The target was the 4Fe-4S cluster-binding subunit of a molybdopterin oxidoreductase. Its site combined one face of a helix with neighbouring loops, offering a nanobody a mix of hydrophobic side chains, charges and exposed backbone.

Target sequence: MIKKLTCISCPIGCELTVYVEGDDIKVEGNRCPRGFEYAKNEVTNPQRMLTISVKVENGVMDLVSARTDRPIPKKMLEEAISYIKGLKVQAPIKRGDIIVKDLLNTGANLIATRTVLKK

Starting nanobody: QVQLQESGGGLVQPGGSLRLSCAASGSISDYQAVGWYRQAPGKQREQVATISLFGGTRYADSVKGRFTISRDNAKNTVYLQMNSLKPEDTAVYYCNARPRVVTRDSGDSWGQGTQVTVSS

Folding the sequences together gives this model.
Amino acid sequence: MIKKLTCISCPIGCELTVYVEGDDIKVEGNRCPRGFEYAKNEVTNPQRMLTISVKVENGVMDLVSARTDRPIPKKMLEEAISYIKGLKVQAPIKRGDIIVKDLLNTGANLIATRTVLKK
Amino acid sequence: QVQLQESGGGLVQPGGSLRLSCAASGSISDYQAVGWYRQAPGKQREQVATISLFGGTRYADSVKGRFTISRDNAKNTVYLQMNSLKPEDTAVYYCNARPRVVTRDSGDSWGQGTQVTVSS
Repeated sequence: MIKKLTCISCPIGCELTVYVEGDDIKVEGNRCPRGFEYAKNEVTNPQRMLTISVKVENGVMDLVSARTDRPIPKKMLEEAISYIKGLKVQAPIKRGDIIVKDLLNTGANLIATRTVLKK
Repeated sequence: QVQLQESGGGLVQPGGSLRLSCAASGSISDYQAVGWYRQAPGKQREQVATISLFGGTRYADSVKGRFTISRDNAKNTVYLQMNSLKPEDTAVYYCNARPRVVTRDSGDSWGQGTQVTVSS
């Protein structure tokens, strides 16, 4: 497998080419060790922010928008989405409230991005 | 909230093993995660091992490879198998259950703790 990335670890923005064959990872184009580590992490354990709506009971709206407060492993997204879709929260909810603490052991919290007042 | 009762602590020699049990008064499947924390004298409480609703585990670096968390949903019990114990593992061990959502009236549930002492 060949993957092309732009390194975000420093201002240079090296263009990286990552070769993956089984367990072997080769990186070309990095000018420093940080570019190698960035490429390795991006192909072995990609991280993504999760943005999603949570069901609200007794609110002026039926849903509240939420996001994780840090990226979580991409491999965890499907489980996290399934878990969150099964939740209900009671209004009122304030922007910034933690809805779920340490979501599925990722170290990330799910926080509300909007306020939803009680009916 | 679920009530949690730890057992299995005690005095053990370095290199020995202990198995901690945490009996819950209700379904541990209703919680996002269950697990173990510990607090040594003069230190802050630290996470030791947790297991999520979907079976994912997280261990403190200091215990990886030596401790194993498991749970039995039918018995509402969480276990911590502790092998190759070191004097540094001496602490009060607390069972913990993390709720599915944070609410005004609920936070984590905690047991009262069980003492583990690793000494010659």

None of these nanobodies was made or assayed, so every structure and binding effect is a prediction. Residues are numbered sequentially along each chain, without an antibody numbering scheme.

At the start, the binder's Q32, L53, F54 and R100 gathered around Y83 on the target's helix. The binder's R58 and R98 formed salt bridges with target D102 and joined T50 and G56 in hydrogen bonding to target N105. This nanobody was the first working design, the one each mutant was built from and compared with.

The first mutant combined I51→L and S52→I in CDR2, and its predicted affinity was far lower. Both original residues had only grazed target N105. The mutant could not be placed reliably, leaving crowding near that loop as one possible explanation.

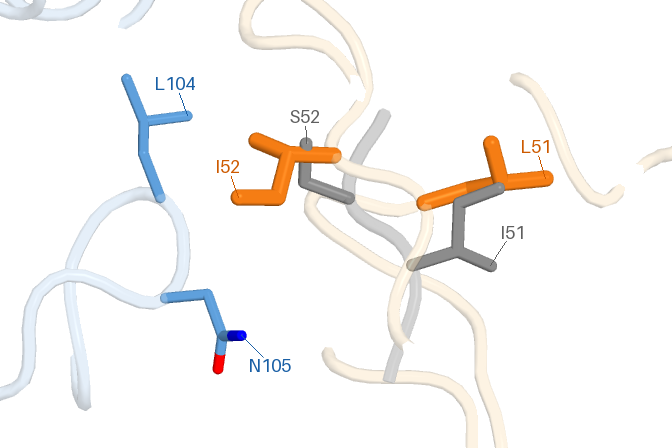
I51→L and S52→I beside target L104 and N105, with old side chains in gray, new ones in orange and target residues in blue. Throughout, dashed lines are the polar contacts of just the one model drawn; the text goes by what most predictions agree on, which may be fewer bonds.

With S52→P, R58→F and R104→N, the nanobody was much less likely to bind, by the model. No convincing complex emerged. Phenylalanine could not reproduce R58's salt bridge to target D102, though proline may also have distorted CDR2.

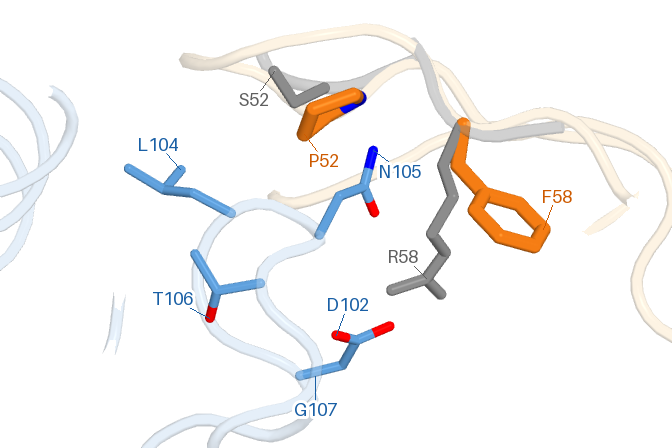
R58→F and S52→P, overlaid on the earlier pose, near target D102, L104 and N105.

G56→R with T57→Y gave stronger predicted binding. Glycine had offered just a backbone hydrogen bond to target N105. Arginine kept it, added a bond to that residue's backbone, and packed against target M76 and N105. The binder's S52 also settled against target L104. Since Y57 only brushed N105, arginine's reach seemed the likelier source of the gain, although the edits were not tried separately. This mutant became the working design.

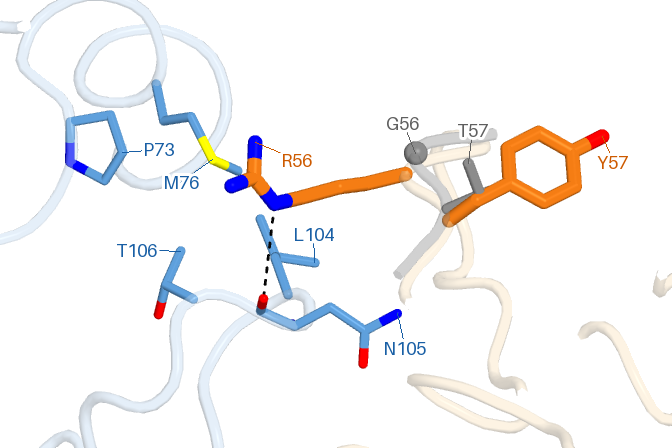
G56→R and T57→Y with target M76, L104 and N105.

Next came S52→E, L53→V and D108→S, a mutant expected to be a far weaker binder. Its position on the target was uncertain. Glutamate put a charge where serine had nestled against target L104 and N105, and removing D108 gave up a salt bridge to target K101. Either could have hurt.

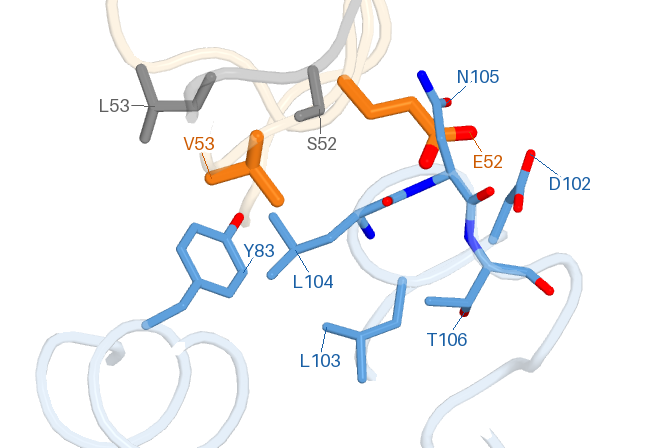
S52→E and L53→V, overlaid on the earlier pose, near target Y83, L104 and N105.

Predicted affinity was much lower after R56→Y and R100→L. The arginines had lain against target M76 and N105, and against Y83, respectively. With no dependable pose, their lost charge and flexibility were only plausible causes.

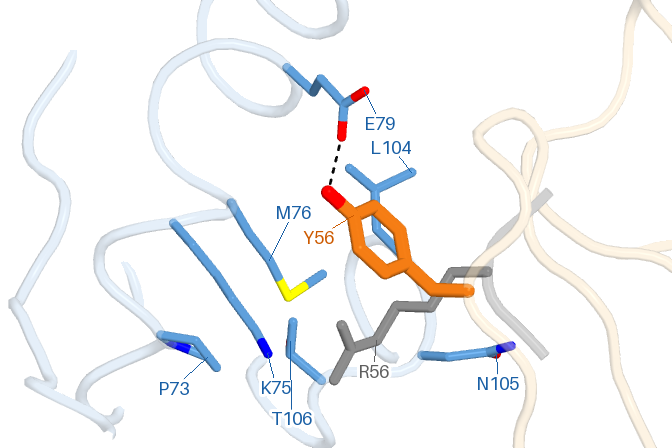
R56→Y among target M76, E79 and N105.

Pairing F54→Y with T103→D left predicted binding about the same. Tyrosine covered target E79, Y83 and L104 just as phenylalanine had, while binder position 103 made no lasting contact either way. Neither edit was kept.

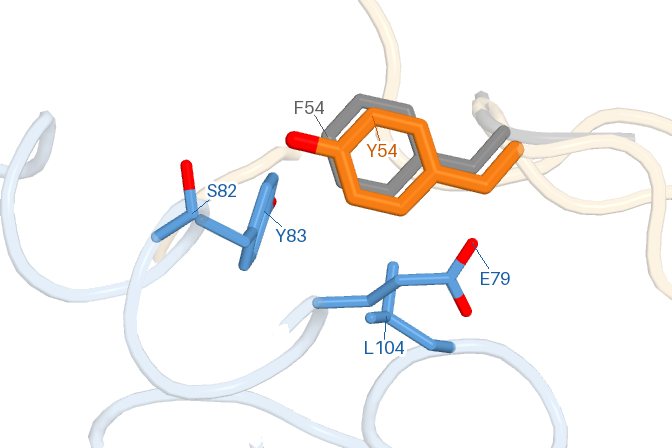
F54→Y beside target E79, S82, Y83 and L104.

The mutant carrying R58→L and R98→L was far inferior by the score. Both arginines had paired with target D102 and hydrogen bonded to N105. Leucine side chains can do neither, which probably explains why no credible pose appeared.

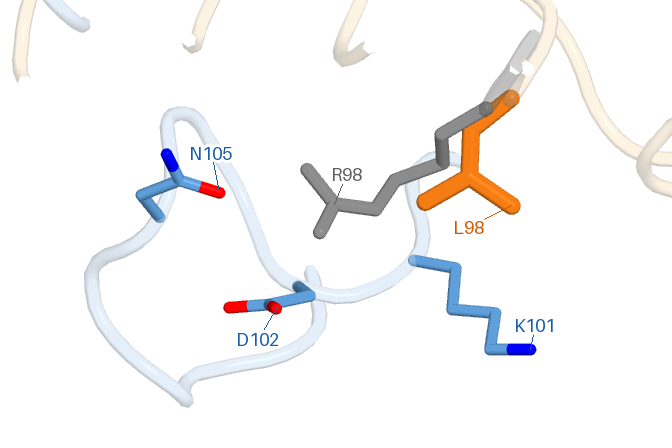
R98→L, overlaid on the earlier pose, with target K101, D102 and N105.

A33→L, S52→N and R56→F made binding much less likely, by the model. All three positions had bordered target N105. Extra bulk and the loss of arginine's hydrogen bonding may have spoiled that fit, but the complex was too uncertain to tell.

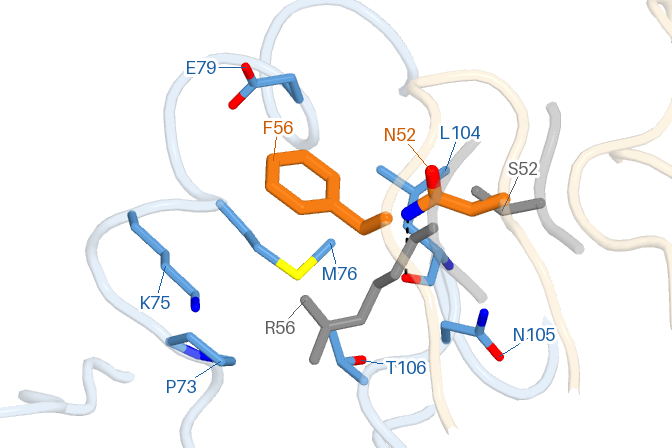
R56→F and S52→N near target M76, E79, L104 and N105.

For S52→L with L53→V, predicted affinity was lower. Leucine still touched target L104 and N105, and valine still met Y83, but neighbouring contacts shifted. The binder's T50 and the backbone of R56 lost hydrogen bonds to target N105, and F54 lost contact with target L104. New contacts, from R56 to target E79 and R100 to target L87, apparently did not compensate. The larger leucine may have nudged CDR2 out of place.

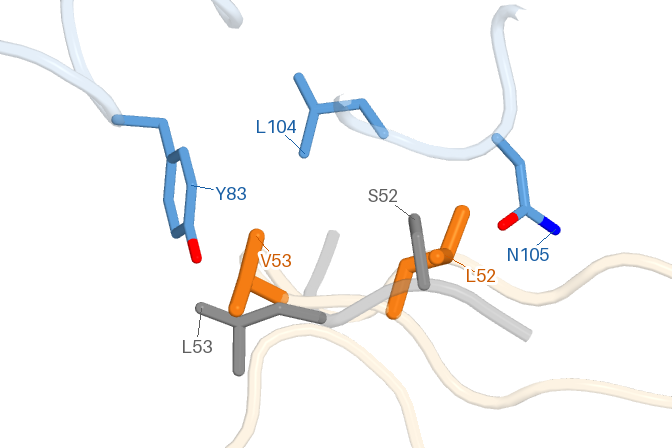
S52→L and L53→V with target Y83, L104 and N105.

Combining L53→F, F54→Y and D108→R produced much weaker predicted binding. F53 rested on target Y83, but Y54 no longer did, and R100 lost its backbone hydrogen bond there. R56 also lost some of its hold on target N105. Reversing the charge at binder position 108 removed the salt bridge to target K101. Because Y54 had been tolerated earlier, the other edits were the likelier culprits.

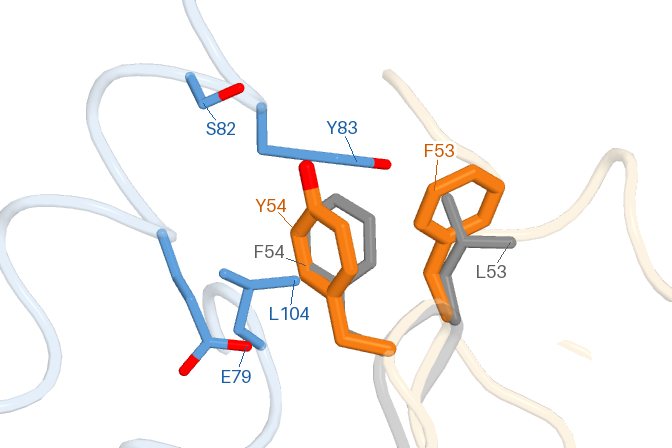
L53→F and F54→Y beside target E79, Y83 and L104.

A mutant with R56→S, R58→H and R100→I was expected to bind far more weakly. It found no reliable placement. The shorter replacements probably could not match the arginines' reach to target M76, D102 and Y83.

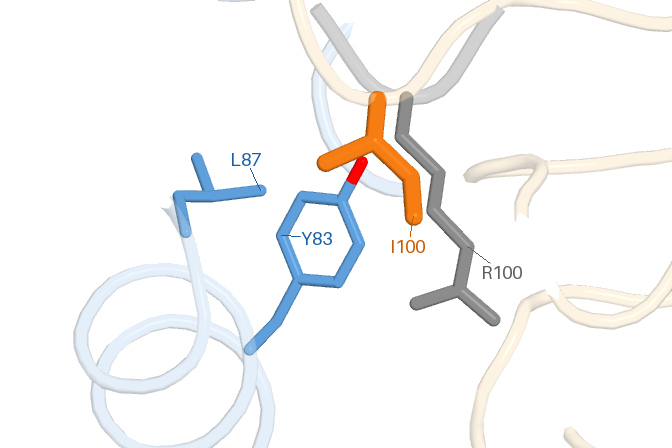
R100→I near target Y83 and L87.

L53→R, F54→G and R100→Y together were greatly inferior by the score. Each original residue had leaned on target Y83, and glycine removed a ring that also covered E79 and L104. Dismantling this cluster may be why the pose became uncertain.

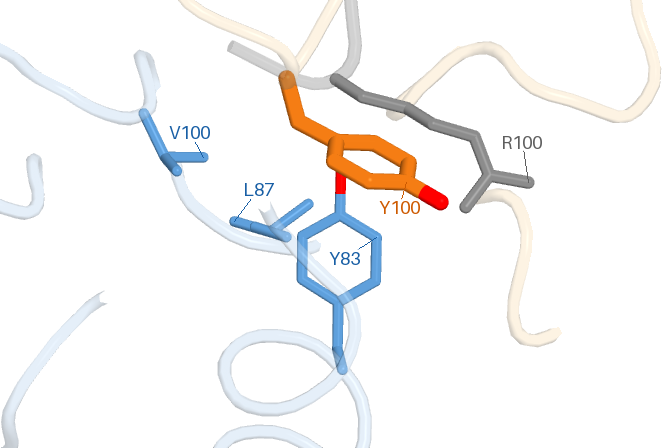
R100→Y, overlaid on the earlier pose, with target Y83, L87 and V100.

After R56→P and R58→K, predicted binding was weaker. Proline retained the contact with target M76 and the backbone bond to N105, while lysine preserved the salt bridge to D102. Both, however, lost the arginines' hydrogen bonds to the backbone of N105, and binder T50 switched to bonding through its own backbone. Charge alone seemed not to replace arginine's broad hydrogen bonding group.

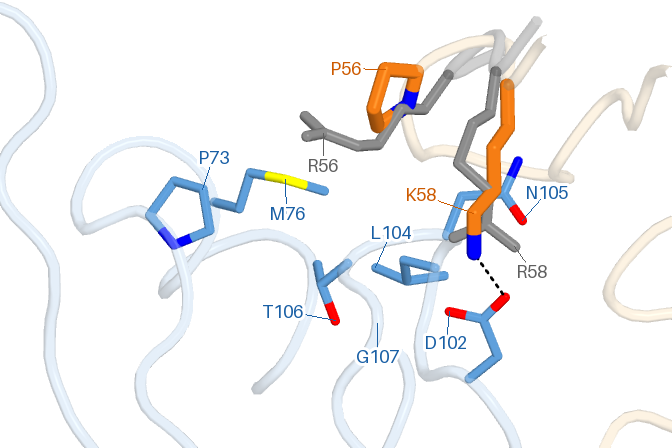
R56→P and R58→K with target M76, D102 and N105.

The edits Q32→H, S52→Y and V102→E yielded far lower predicted affinity. Q32 had hydrogen bonded to the backbone of target K101 and L104, and V102 had sat against target I98 and I99. No trustworthy pose remained, but a charge on that hydrophobic patch and a large ring at position 52 were both suspects.

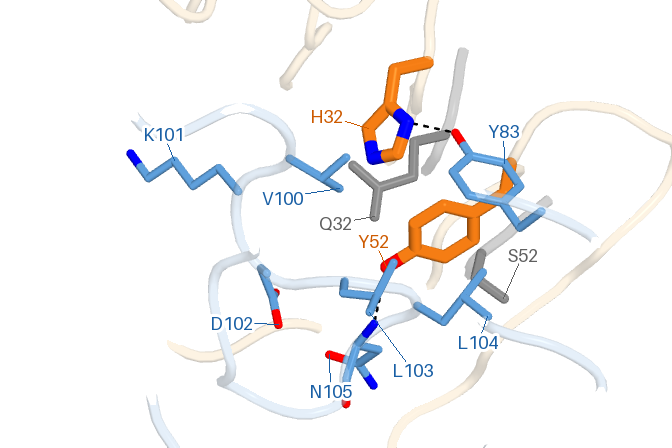
Q32→H and S52→Y near target Y83, K101, L104 and N105.

With S52→N and R100→Y, the model judged binding much less likely. The old residues had contacted target L104 and N105 on the loop and Y83 on the helix. Without a settled complex, contacts could not show which edit mattered.

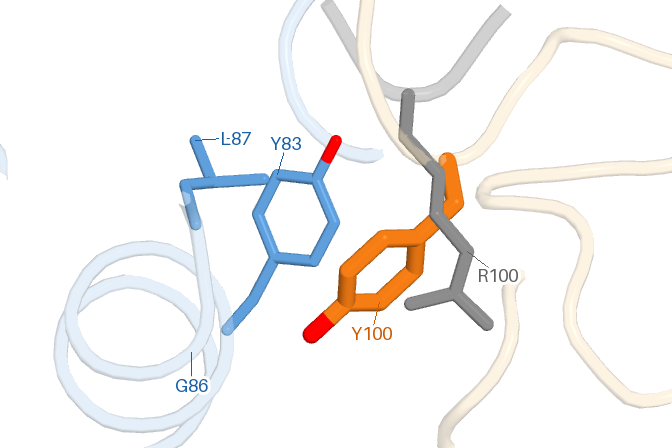
R100→Y beside target Y83, G86 and L87.

S52→T, F54→Y and R100→K gave much higher predicted affinity. Each kept its predecessor's target contacts: T52 with L104 and N105, Y54 with E79, Y83 and L104, and K100 with Y83. Meanwhile, binder R56 gained a salt bridge to target E79, giving up its packing on N105 and its bond to that residue's backbone. These conservative edits may have refined the fit, but none was isolated, and the same salt bridge had appeared in a mutant with lower predicted affinity. The contacts thus did not fully explain the gain. All three edits were kept.

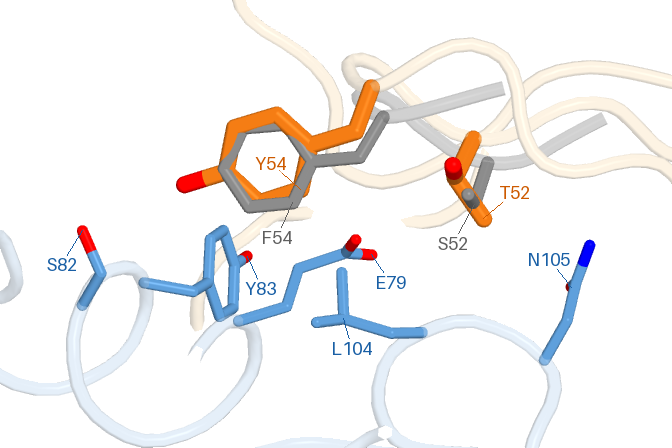
S52→T and F54→Y with target E79, Y83, L104 and N105.

That mutant was the best overall, far superior to the start by the score, with a confidently modelled interface. It carried S52→T, F54→Y, G56→R, T57→Y and R100→K.

Final nanobody: QVQLQESGGGLVQPGGSLRLSCAASGSISDYQAVGWYRQAPGKQREQVATITLYGRYRYADSVKGRFTISRDNAKNTVYLQMNSLKPEDTAVYYCNARPKVVTRDSGDSWGQGTQVTVSS

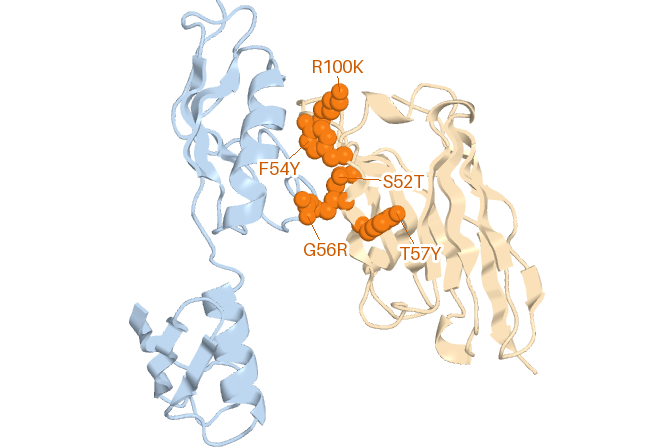
The final complex, with the target in pale blue, the binder in pale orange and side chains that differ from the start as orange spheres.

Against this target, the predictions favored a binder that held helix and loop together. Around target Y83, that meant leucine at binder position 53, an aromatic ring at 54 and a long, positive side chain at 100. Along target K101 to N105, it meant hydrogen bonds from Q32 and T50, arginines at 58 and 98 facing D102, and an acid at 108 facing K101. Arginine at 56 reached target M76 and E79, while valines at 101 and 102 covered hydrophobic loop residues. Position 52 fared best as a small serine or threonine.

Because edits came in groups, the warnings were less sharply defined, but the predictions argued against bulk or charge at binder position 52, removing the positive side chains at 56, 58, 98 and 100, and disturbing the packing around target Y83.